Client: The target is ribosomal RNA large subunit methyltransferase H from Betaproteobacteria: MARLHVLAVSARLPDWAEAACADYARRMPRGYEVARIAIRNGKRLHAALPKGARLVALDERGKDFTTAQFSALLNIETAFVIGGPDGLDEGIKRQSALLLRVSSLTLPHALAQVVLMEQLYRAATLLTGHPYHRS

The starting antibody Fv is: VH: QVQLQESGPGLVKPSQTLSLTCSFSGFSLSDELVAVGWIRQPSGKGLEWLAHIWHDDVKFYNPSLKSRLTISKDTSKNQVSLKITSVTAADTAVYFCARIEITGRAFDSWGQGTLVTVSS VL: DIQMTQSTSSLSASVGDRVTITCRASQSIQNLLNWYQQKPGKAVKLLIYWAFFLESGVPSRFSGSGSGTDYTLTISSLQQEDFATYFCQQVSSDSWTFGQGTKLEIK

In silico complex, binder last:
Amino acid sequence: MARLHVLAVSARLPDWAEAACADYARRMPRGYEVARIAIRNGKRLHAALPKGARLVALDERGKDFTTAQFSALLNIETAFVIGGPDGLDEGIKRQSALLLRVSSLTLPHALAQVVLMEQLYRAATLLTGHPYHRS
Amino acid sequence: QVQLQESGPGLVKPSQTLSLTCSFSGFSLSDELVAVGWIRQPSGKGLEWLAHIWHDDVKFYNPSLKSRLTISKDTSKNQVSLKITSVTAADTAVYFCARIEITGRAFDSWGQGTLVTVSS
Amino acid sequence: DIQMTQSTSSLSASVGDRVTITCRASQSIQNLLNWYQQKPGKAVKLLIYWAFFLESGVPSRFSGSGSGTDYTLTISSLQQEDFATYFCQQVSSDSWTFGQGTKLEIK
Repeated sequence: MARLHVLAVSARLPDWAEAACADYARRMPRGYEVARIAIRNGKRLHAALPKGARLVALDERGKDFTTAQFSALLNIETAFVIGGPDGLDEGIKRQSALLLRVSSLTLPHALAQVVLMEQLYRAATLLTGHPYHRS
Repeated sequence: QVQLQESGPGLVKPSQTLSLTCSFSGFSLSDELVAVGWIRQPSGKGLEWLAHIWHDDVKFYNPSLKSRLTISKDTSKNQVSLKITSVTAADTAVYFCARIEITGRAFDSWGQGTLVTVSS
Repeated sequence: DIQMTQSTSSLSASVGDRVTITCRASQSIQNLLNWYQQKPGKAVKLLIYWAFFLESGVPSRFSGSGSGTDYTLTISSLQQEDFATYFCQQVSSDSWTFGQGTKLEIK
């Protein structure tokens, strides 16, 4: 069973983004629960990383995934890491198993968090057969 | 267009230092998302990773060979060099340089390789 | 060090065949596995990274699968140009290691 973590280097999300992220987190299917962790200081990110979790860093130069490919990431405990405005530390990027791009367009950090949460929900519903993923 | 080319001495005597140079084009080591590394292949055998180096001079070495290896770069010349000290016949191989692309953690572009023979 | 084993050193097949090549890691590598193709006189070519992502420009007849310690490269319909040696590589640790290779030959 996979355990999912979203670690974001950010101060405070706007109310709309917090509400959306909380809603997707609440709706996650059983076995795909998401722990959301806000990191105020990027230097503290290394200490907050869950032991044994595979790291996936969000980066605008990262790899593009289809929904099916993204759902394959959920087979093991995974920590998704989102940097602040200054990006992620080089050490975190080199330690990551993969750099992921969520859009070819530049997204503000709050919206990128919402997009990640929606994609995690979509991927988990694909894996459990829930009708949300149907087009 | 990414291209890498190895140059080396061809023949080296035992106990000497083997020096290799990788010259590349189509990318720069000022790019934080790429690195250049070295892999070797003895005749009829598999591939062995040796070392790689990042834009900020962070270096990784094969632990079994680390005491004999030195990797360095010259970003302005688009070159990466490898030295192997105290060579023996076991160091006879084809030596490749290749680009590492961080987003997939893979050697995504390789040179053609250069043969180095260690013989008295 | 994580040992990578390709149990088959040589494999014979005909054009049009479906071919599978296997690779086993001595411990779980969390899909951090690459596949490479080597032909005599040619540069080594990346085919698959992260166990199943196809590198740009690689034909869709190539695919990767597996998890944990067991991984597979599949060629769905073998072409003349696919006769080569294939290597897996783990990138899970700071010490990257390759399998011994599997040579694919014309039957």

Consultant: All the structures and binding outcomes discussed here are computed predictions, with no experimental measurement behind them.

Client: Numbering sequentially along each chain, with H: and L: for the antibody's heavy and light chains and no prefix for the target, what does H: threonine 103 to glutamate do?

Consultant: It is predicted to be damaging. Neither the start nor this CDR-H3 mutant has a reliable placement on the target, so contacts cannot say why.

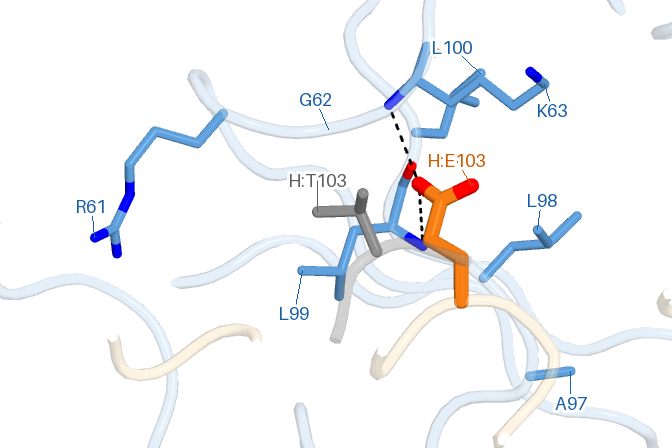
H: threonine 103 to glutamate, with the old side chain gray, the new one orange, and target residues, including Lys63 and Leu99, blue. Throughout, dashed lines are the polar contacts of just the one model drawn; only those that persist from model to model count as bonds in the text.

Client: And H: arginine 105 to leucine?

Consultant: This mutant also scores below the start, which remains the parent sequence. Its position on the target is again too uncertain to interpret.

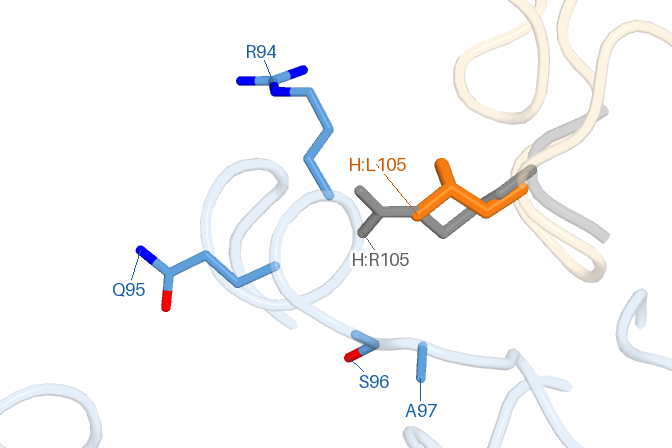
H: arginine 105 to leucine, with target Arg94 through Ala97.

Client: What about H: glutamate 32 to serine?

Consultant: The modelled interface improves, and this becomes the parent sequence. The antibody now has a credible placement, with H:Ser32 in CDR-H1 just grazing Glu90 and Lys93. Serine contributes little contact, so the benefit may come from removing a negative charge near Glu90.

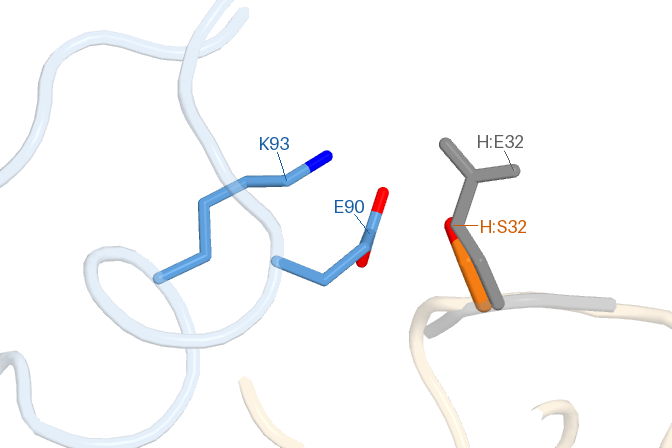
H: glutamate 32 to serine, with target Glu90 and Lys93.

Client: How does H: tryptophan 54 to tyrosine fare?

Consultant: It scores above the parent sequence and is kept. Either ring at this CDR-H2 position lies against Arg94, as aromatics often do with arginine. Elsewhere, H:Ile102 leaves Lys93 and Arg94, and L:Gln30 loses its hydrogen bond to the Gly52 backbone, so the contacts do not explain the gain.

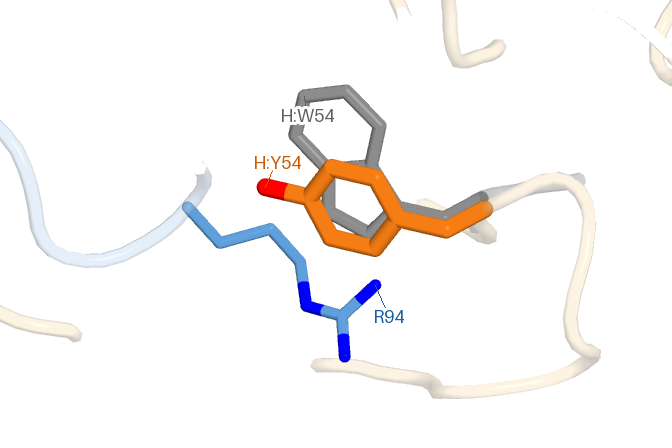
H: tryptophan 54 to tyrosine, with target Arg94.

Client: And L: serine 92 to tyrosine, in CDR-L3?

Consultant: The swap is predicted to be tolerated, without benefit, so serine stays. Neither residue touches the target consistently. L:Gln30 regains its Gly52 bond and L:Trp50 meets Ala97, to no net effect.

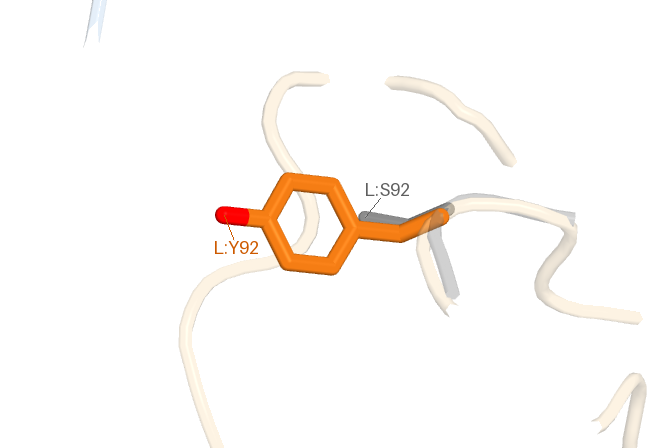
L: serine 92 to tyrosine, with no target residue near enough to show.

Client: What happens with H: histidine 55 to asparagine?

Consultant: It scores level with the parent sequence and is not adopted. Histidine in CDR-H2 rests against Glu90, which asparagine hardly reaches, while the L:Gln30 bond to Gly52 returns. The histidine contact seems dispensable.

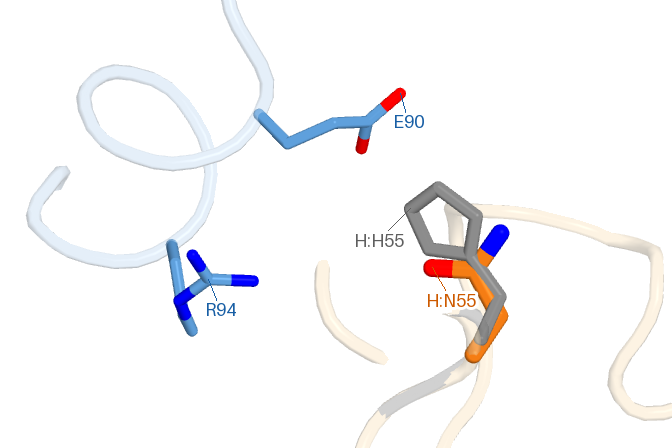
H: histidine 55 to asparagine, with target Glu90 and Arg94.

Client: What about H: aspartate 31 to phenylalanine?

Consultant: The modelled interface deteriorates. Aspartate in CDR-H1 forms a salt bridge with Arg61, whereas phenylalanine only leans on it. H:Ser32 gains a hydrogen bond to Glu90, and H:Leu33 shifts from Arg61 to Lys93 and Leu99, but H:Thr103 loses its backbone bond with Leu99 and H:Arg105 leaves Ala97.

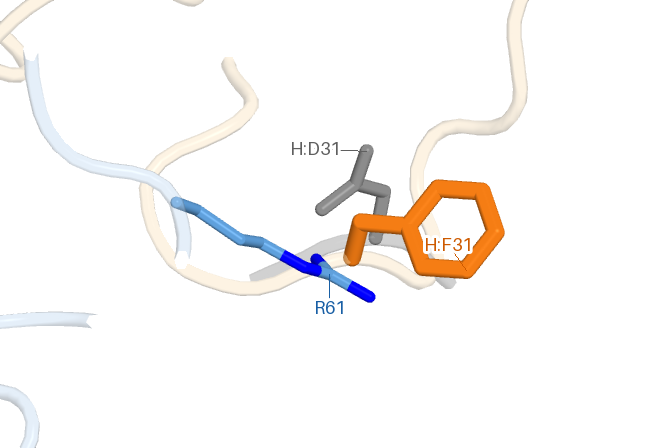
H: aspartate 31 to phenylalanine, with target Arg61.

Client: And H: aspartate 31 to asparagine?

Consultant: This too is predicted to be damaging, so aspartate stays. Asparagine is similar in size but neutral, and only brushes Arg61. H:Ser32 picks up a hydrogen bond to Arg61, while H:Arg105 loses one to the Arg94 backbone. Together, the two mutants suggest that the negative charge matters here.

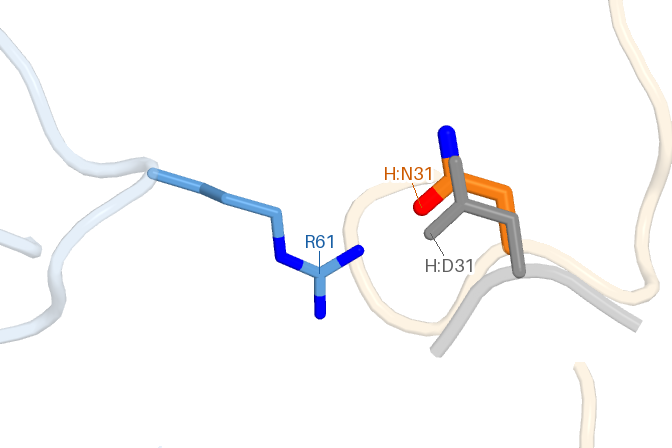
H: aspartate 31 to asparagine, with target Arg61.

Client: What does H: threonine 103 to serine do?

Consultant: The modelled interface holds steady, and threonine is retained. Serine gives up Gly62 but keeps the contacts with Lys63 and Leu99, and H:Leu33 also reaches Leu99. The backbone-to-backbone hydrogen bond with Leu99 survives, which may be why threonine's methyl group matters little.

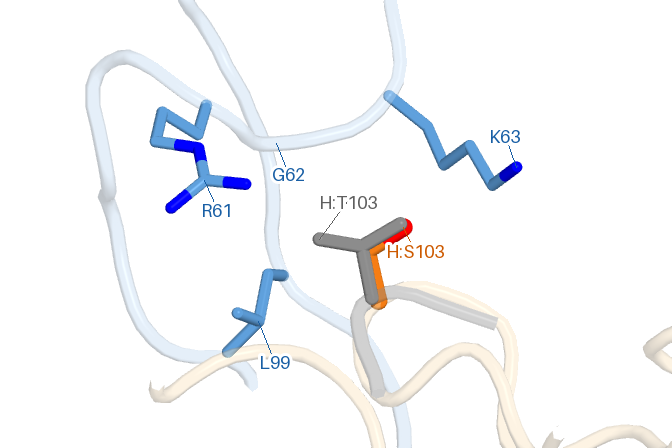
H: threonine 103 to serine, with target Gly62, Lys63 and Leu99.

Client: How about its neighbour, H: glycine 104 to isoleucine?

Consultant: That is predicted to be advantageous and joins the parent sequence. Glycine scarcely reaches Lys63 and Leu98, whereas isoleucine settles against Lys63, plausibly along its hydrocarbon stem. H:Glu101 loses its salt bridge to Lys63, and H:Thr103 leaves Gly62 and Lys63. The light chain may share in the gain, since L:Gln30 bonds to Gly52, L:Asn31 meets Ile76 and L:Phe53 meets Ala72.

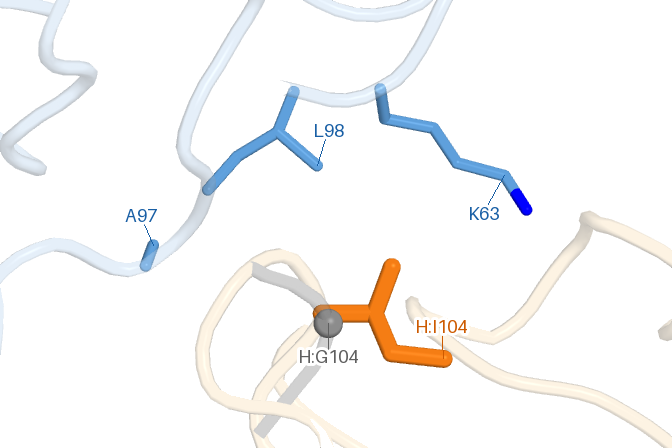
H: glycine 104 to isoleucine, with target Lys63, Ala97 and Leu98.

Client: And L: leucine 32 to phenylalanine?

Consultant: It scores below the parent sequence. Leucine in CDR-L1 touches Ala97, and the ring adds Arg54. H:Ile104 and L:Tyr49 gain contact with Leu98, but H:Arg105 loses Ala97. Extra nonpolar bulk may be a poor match beside the charged Arg54.

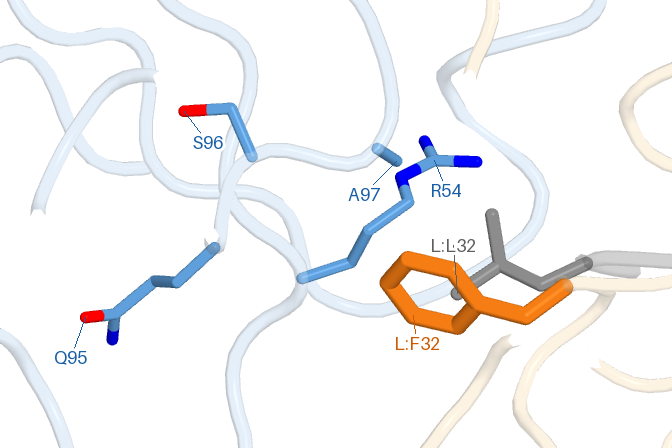
L: leucine 32 to phenylalanine, with target Arg54 and Gln95 through Ala97.

Client: What comes of H: arginine 105 to alanine?

Consultant: The swap is predicted to be tolerated, though it is not carried forward. Alanine loses the hydrogen bond to the Arg94 backbone and most contact with Ala97. Perhaps in compensation, L:Leu32 reaches Arg54 and L:Trp50 reaches Leu98. Arginine thus looks inessential here, although leucine scores below it in the starting sequence.

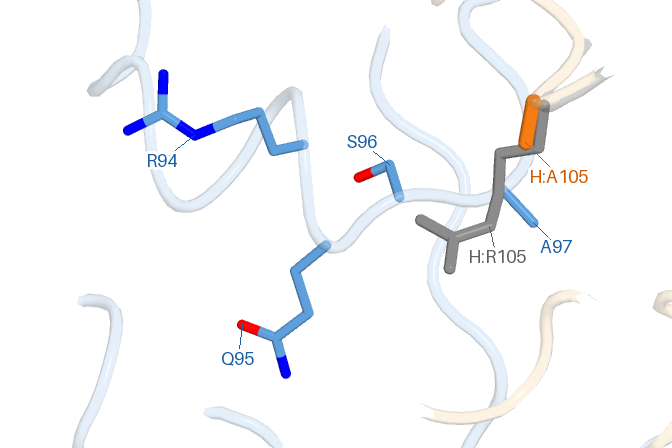
H: arginine 105 to alanine, with target Arg94 through Ala97.

Client: What about L: glutamine 30 to asparagine?

Consultant: The modelled interface deteriorates. This CDR-L1 glutamine hydrogen-bonds to the Gly52 backbone, bonds to Arg54 through its own backbone, and lies against Arg54 and Ile76. Asparagine keeps only Ile76, probably because it is one carbon shorter.

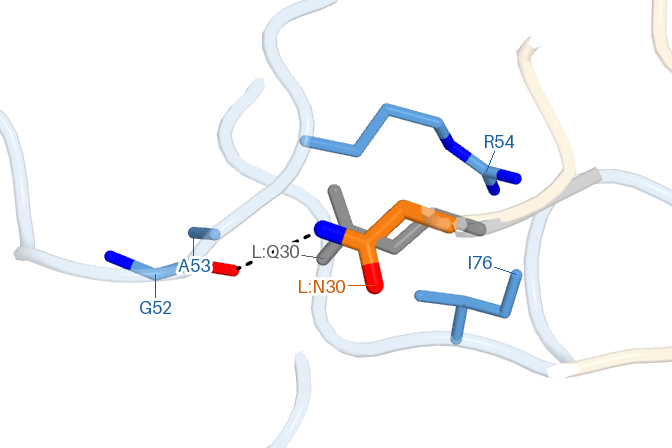
L: glutamine 30 to asparagine, with target Gly52, Arg54 and Ile76.

Client: And H: isoleucine 104 to leucine?

Consultant: This mutant scores far below the parent sequence. Both isomers contact Lys63. L:Asn31 loses Ile76, while L:Trp50 gains Leu98 and a hydrogen bond to the Ala97 backbone. Those changes hardly explain so large a drop, but isoleucine's branching next to the backbone may help shape the loop.

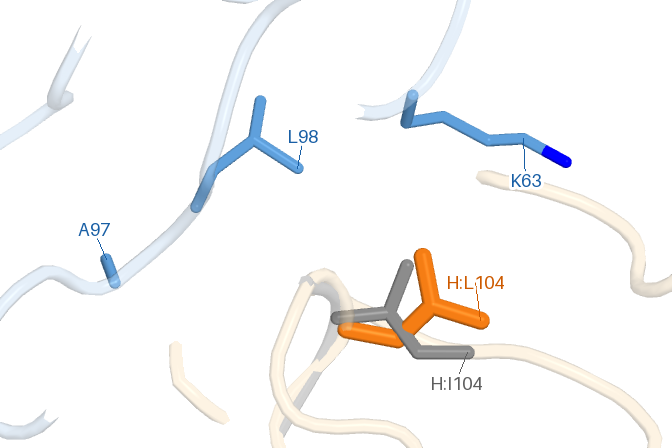
H: isoleucine 104 to leucine, with target Lys63, Ala97 and Leu98.

Client: How does H: serine 32 to arginine do?

Consultant: It scores about the same, so serine stays. Where serine skims Arg61 and Glu90, arginine makes salt bridges with Asp59 and Glu60 but also approaches the positive Arg61 and Lys93. Attraction and repulsion may cancel. Added contacts of H:Thr103 with Gly62 and L:Trp50 with Leu98 do not tip the balance.

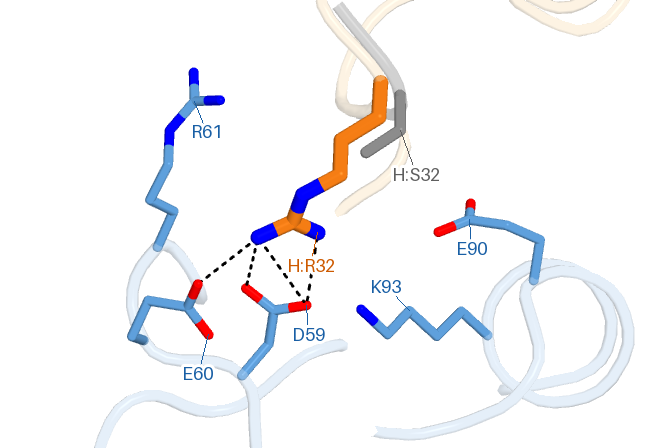
H: serine 32 to arginine, with target Asp59, Glu60, Arg61 and Lys93.

Client: And L: leucine 32 to aspartate?

Consultant: The swap is predicted to be advantageous and is kept. It trades contact with Ala97 for packing and a salt bridge with Arg54. Since phenylalanine also reaches Arg54 yet scores lower, charge is the likely reason. H:Ile104 gains Leu98 and L:Asn31 hydrogen-bonds to Asn75, although L:Gln30 leaves Ile76, L:Trp50 leaves Arg54, and H:Arg105 now sits near the like charge of Arg54.

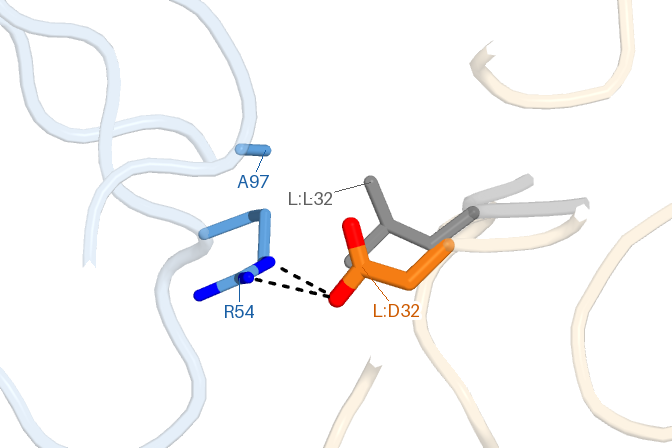
L: leucine 32 to aspartate, with target Arg54 and Ala97.

Client: Which design is best overall?

Consultant: The one carrying H:Ser32, H:Tyr54, H:Ile104 and L:Asp32. It scores far above the start and has a confidently modelled interface: VH: QVQLQESGPGLVKPSQTLSLTCSFSGFSLSDSLVAVGWIRQPSGKGLEWLAHIYHDDVKFYNPSLKSRLTISKDTSKNQVSLKITSVTAADTAVYFCARIEITIRAFDSWGQGTLVTVSS VL: DIQMTQSTSSLSASVGDRVTITCRASQSIQNDLNWYQQKPGKAVKLLIYWAFFLESGVPSRFSGSGSGTDYTLTISSLQQEDFATYFCQQVSSDSWTFGQGTKLEIK

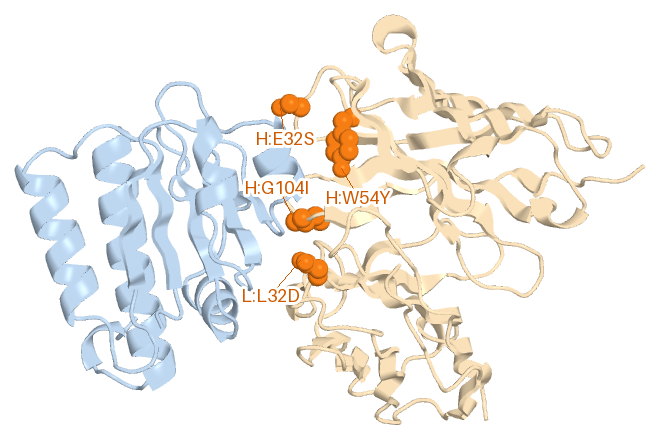
The final complex, with the target pale blue, the antibody pale orange and the side chains that differ from the start as orange spheres.

Client: So what does this target want from a binder?

Consultant: The predictions favor aspartates facing its arginines: H:Asp31 at Arg61 and L:Asp32 at Arg54. H:Asp56, which no swap tests, pairs likewise with Arg94, where H:Tyr54 is preferred to tryptophan. In CDR-H3 they favor threonine or serine at H:103, bonded backbone to backbone with Leu99, and specifically isoleucine at H:104, against Lys63 and Leu98. L:Gln30 appears to need its full length. The aromatics L:Tyr49, L:Trp50 and L:Phe53, also untested, cover a nonpolar patch of Phe65, Ala72, Leu73, Ile76 and Leu98.

The predictions disfavor glutamate at H:32 or H:103, a neutral residue at H:31, leucine at H:104 or H:105, and phenylalanine at L:32. Extra contacts alone do not ensure better predicted binding, and even an exchange of isomers can be costly.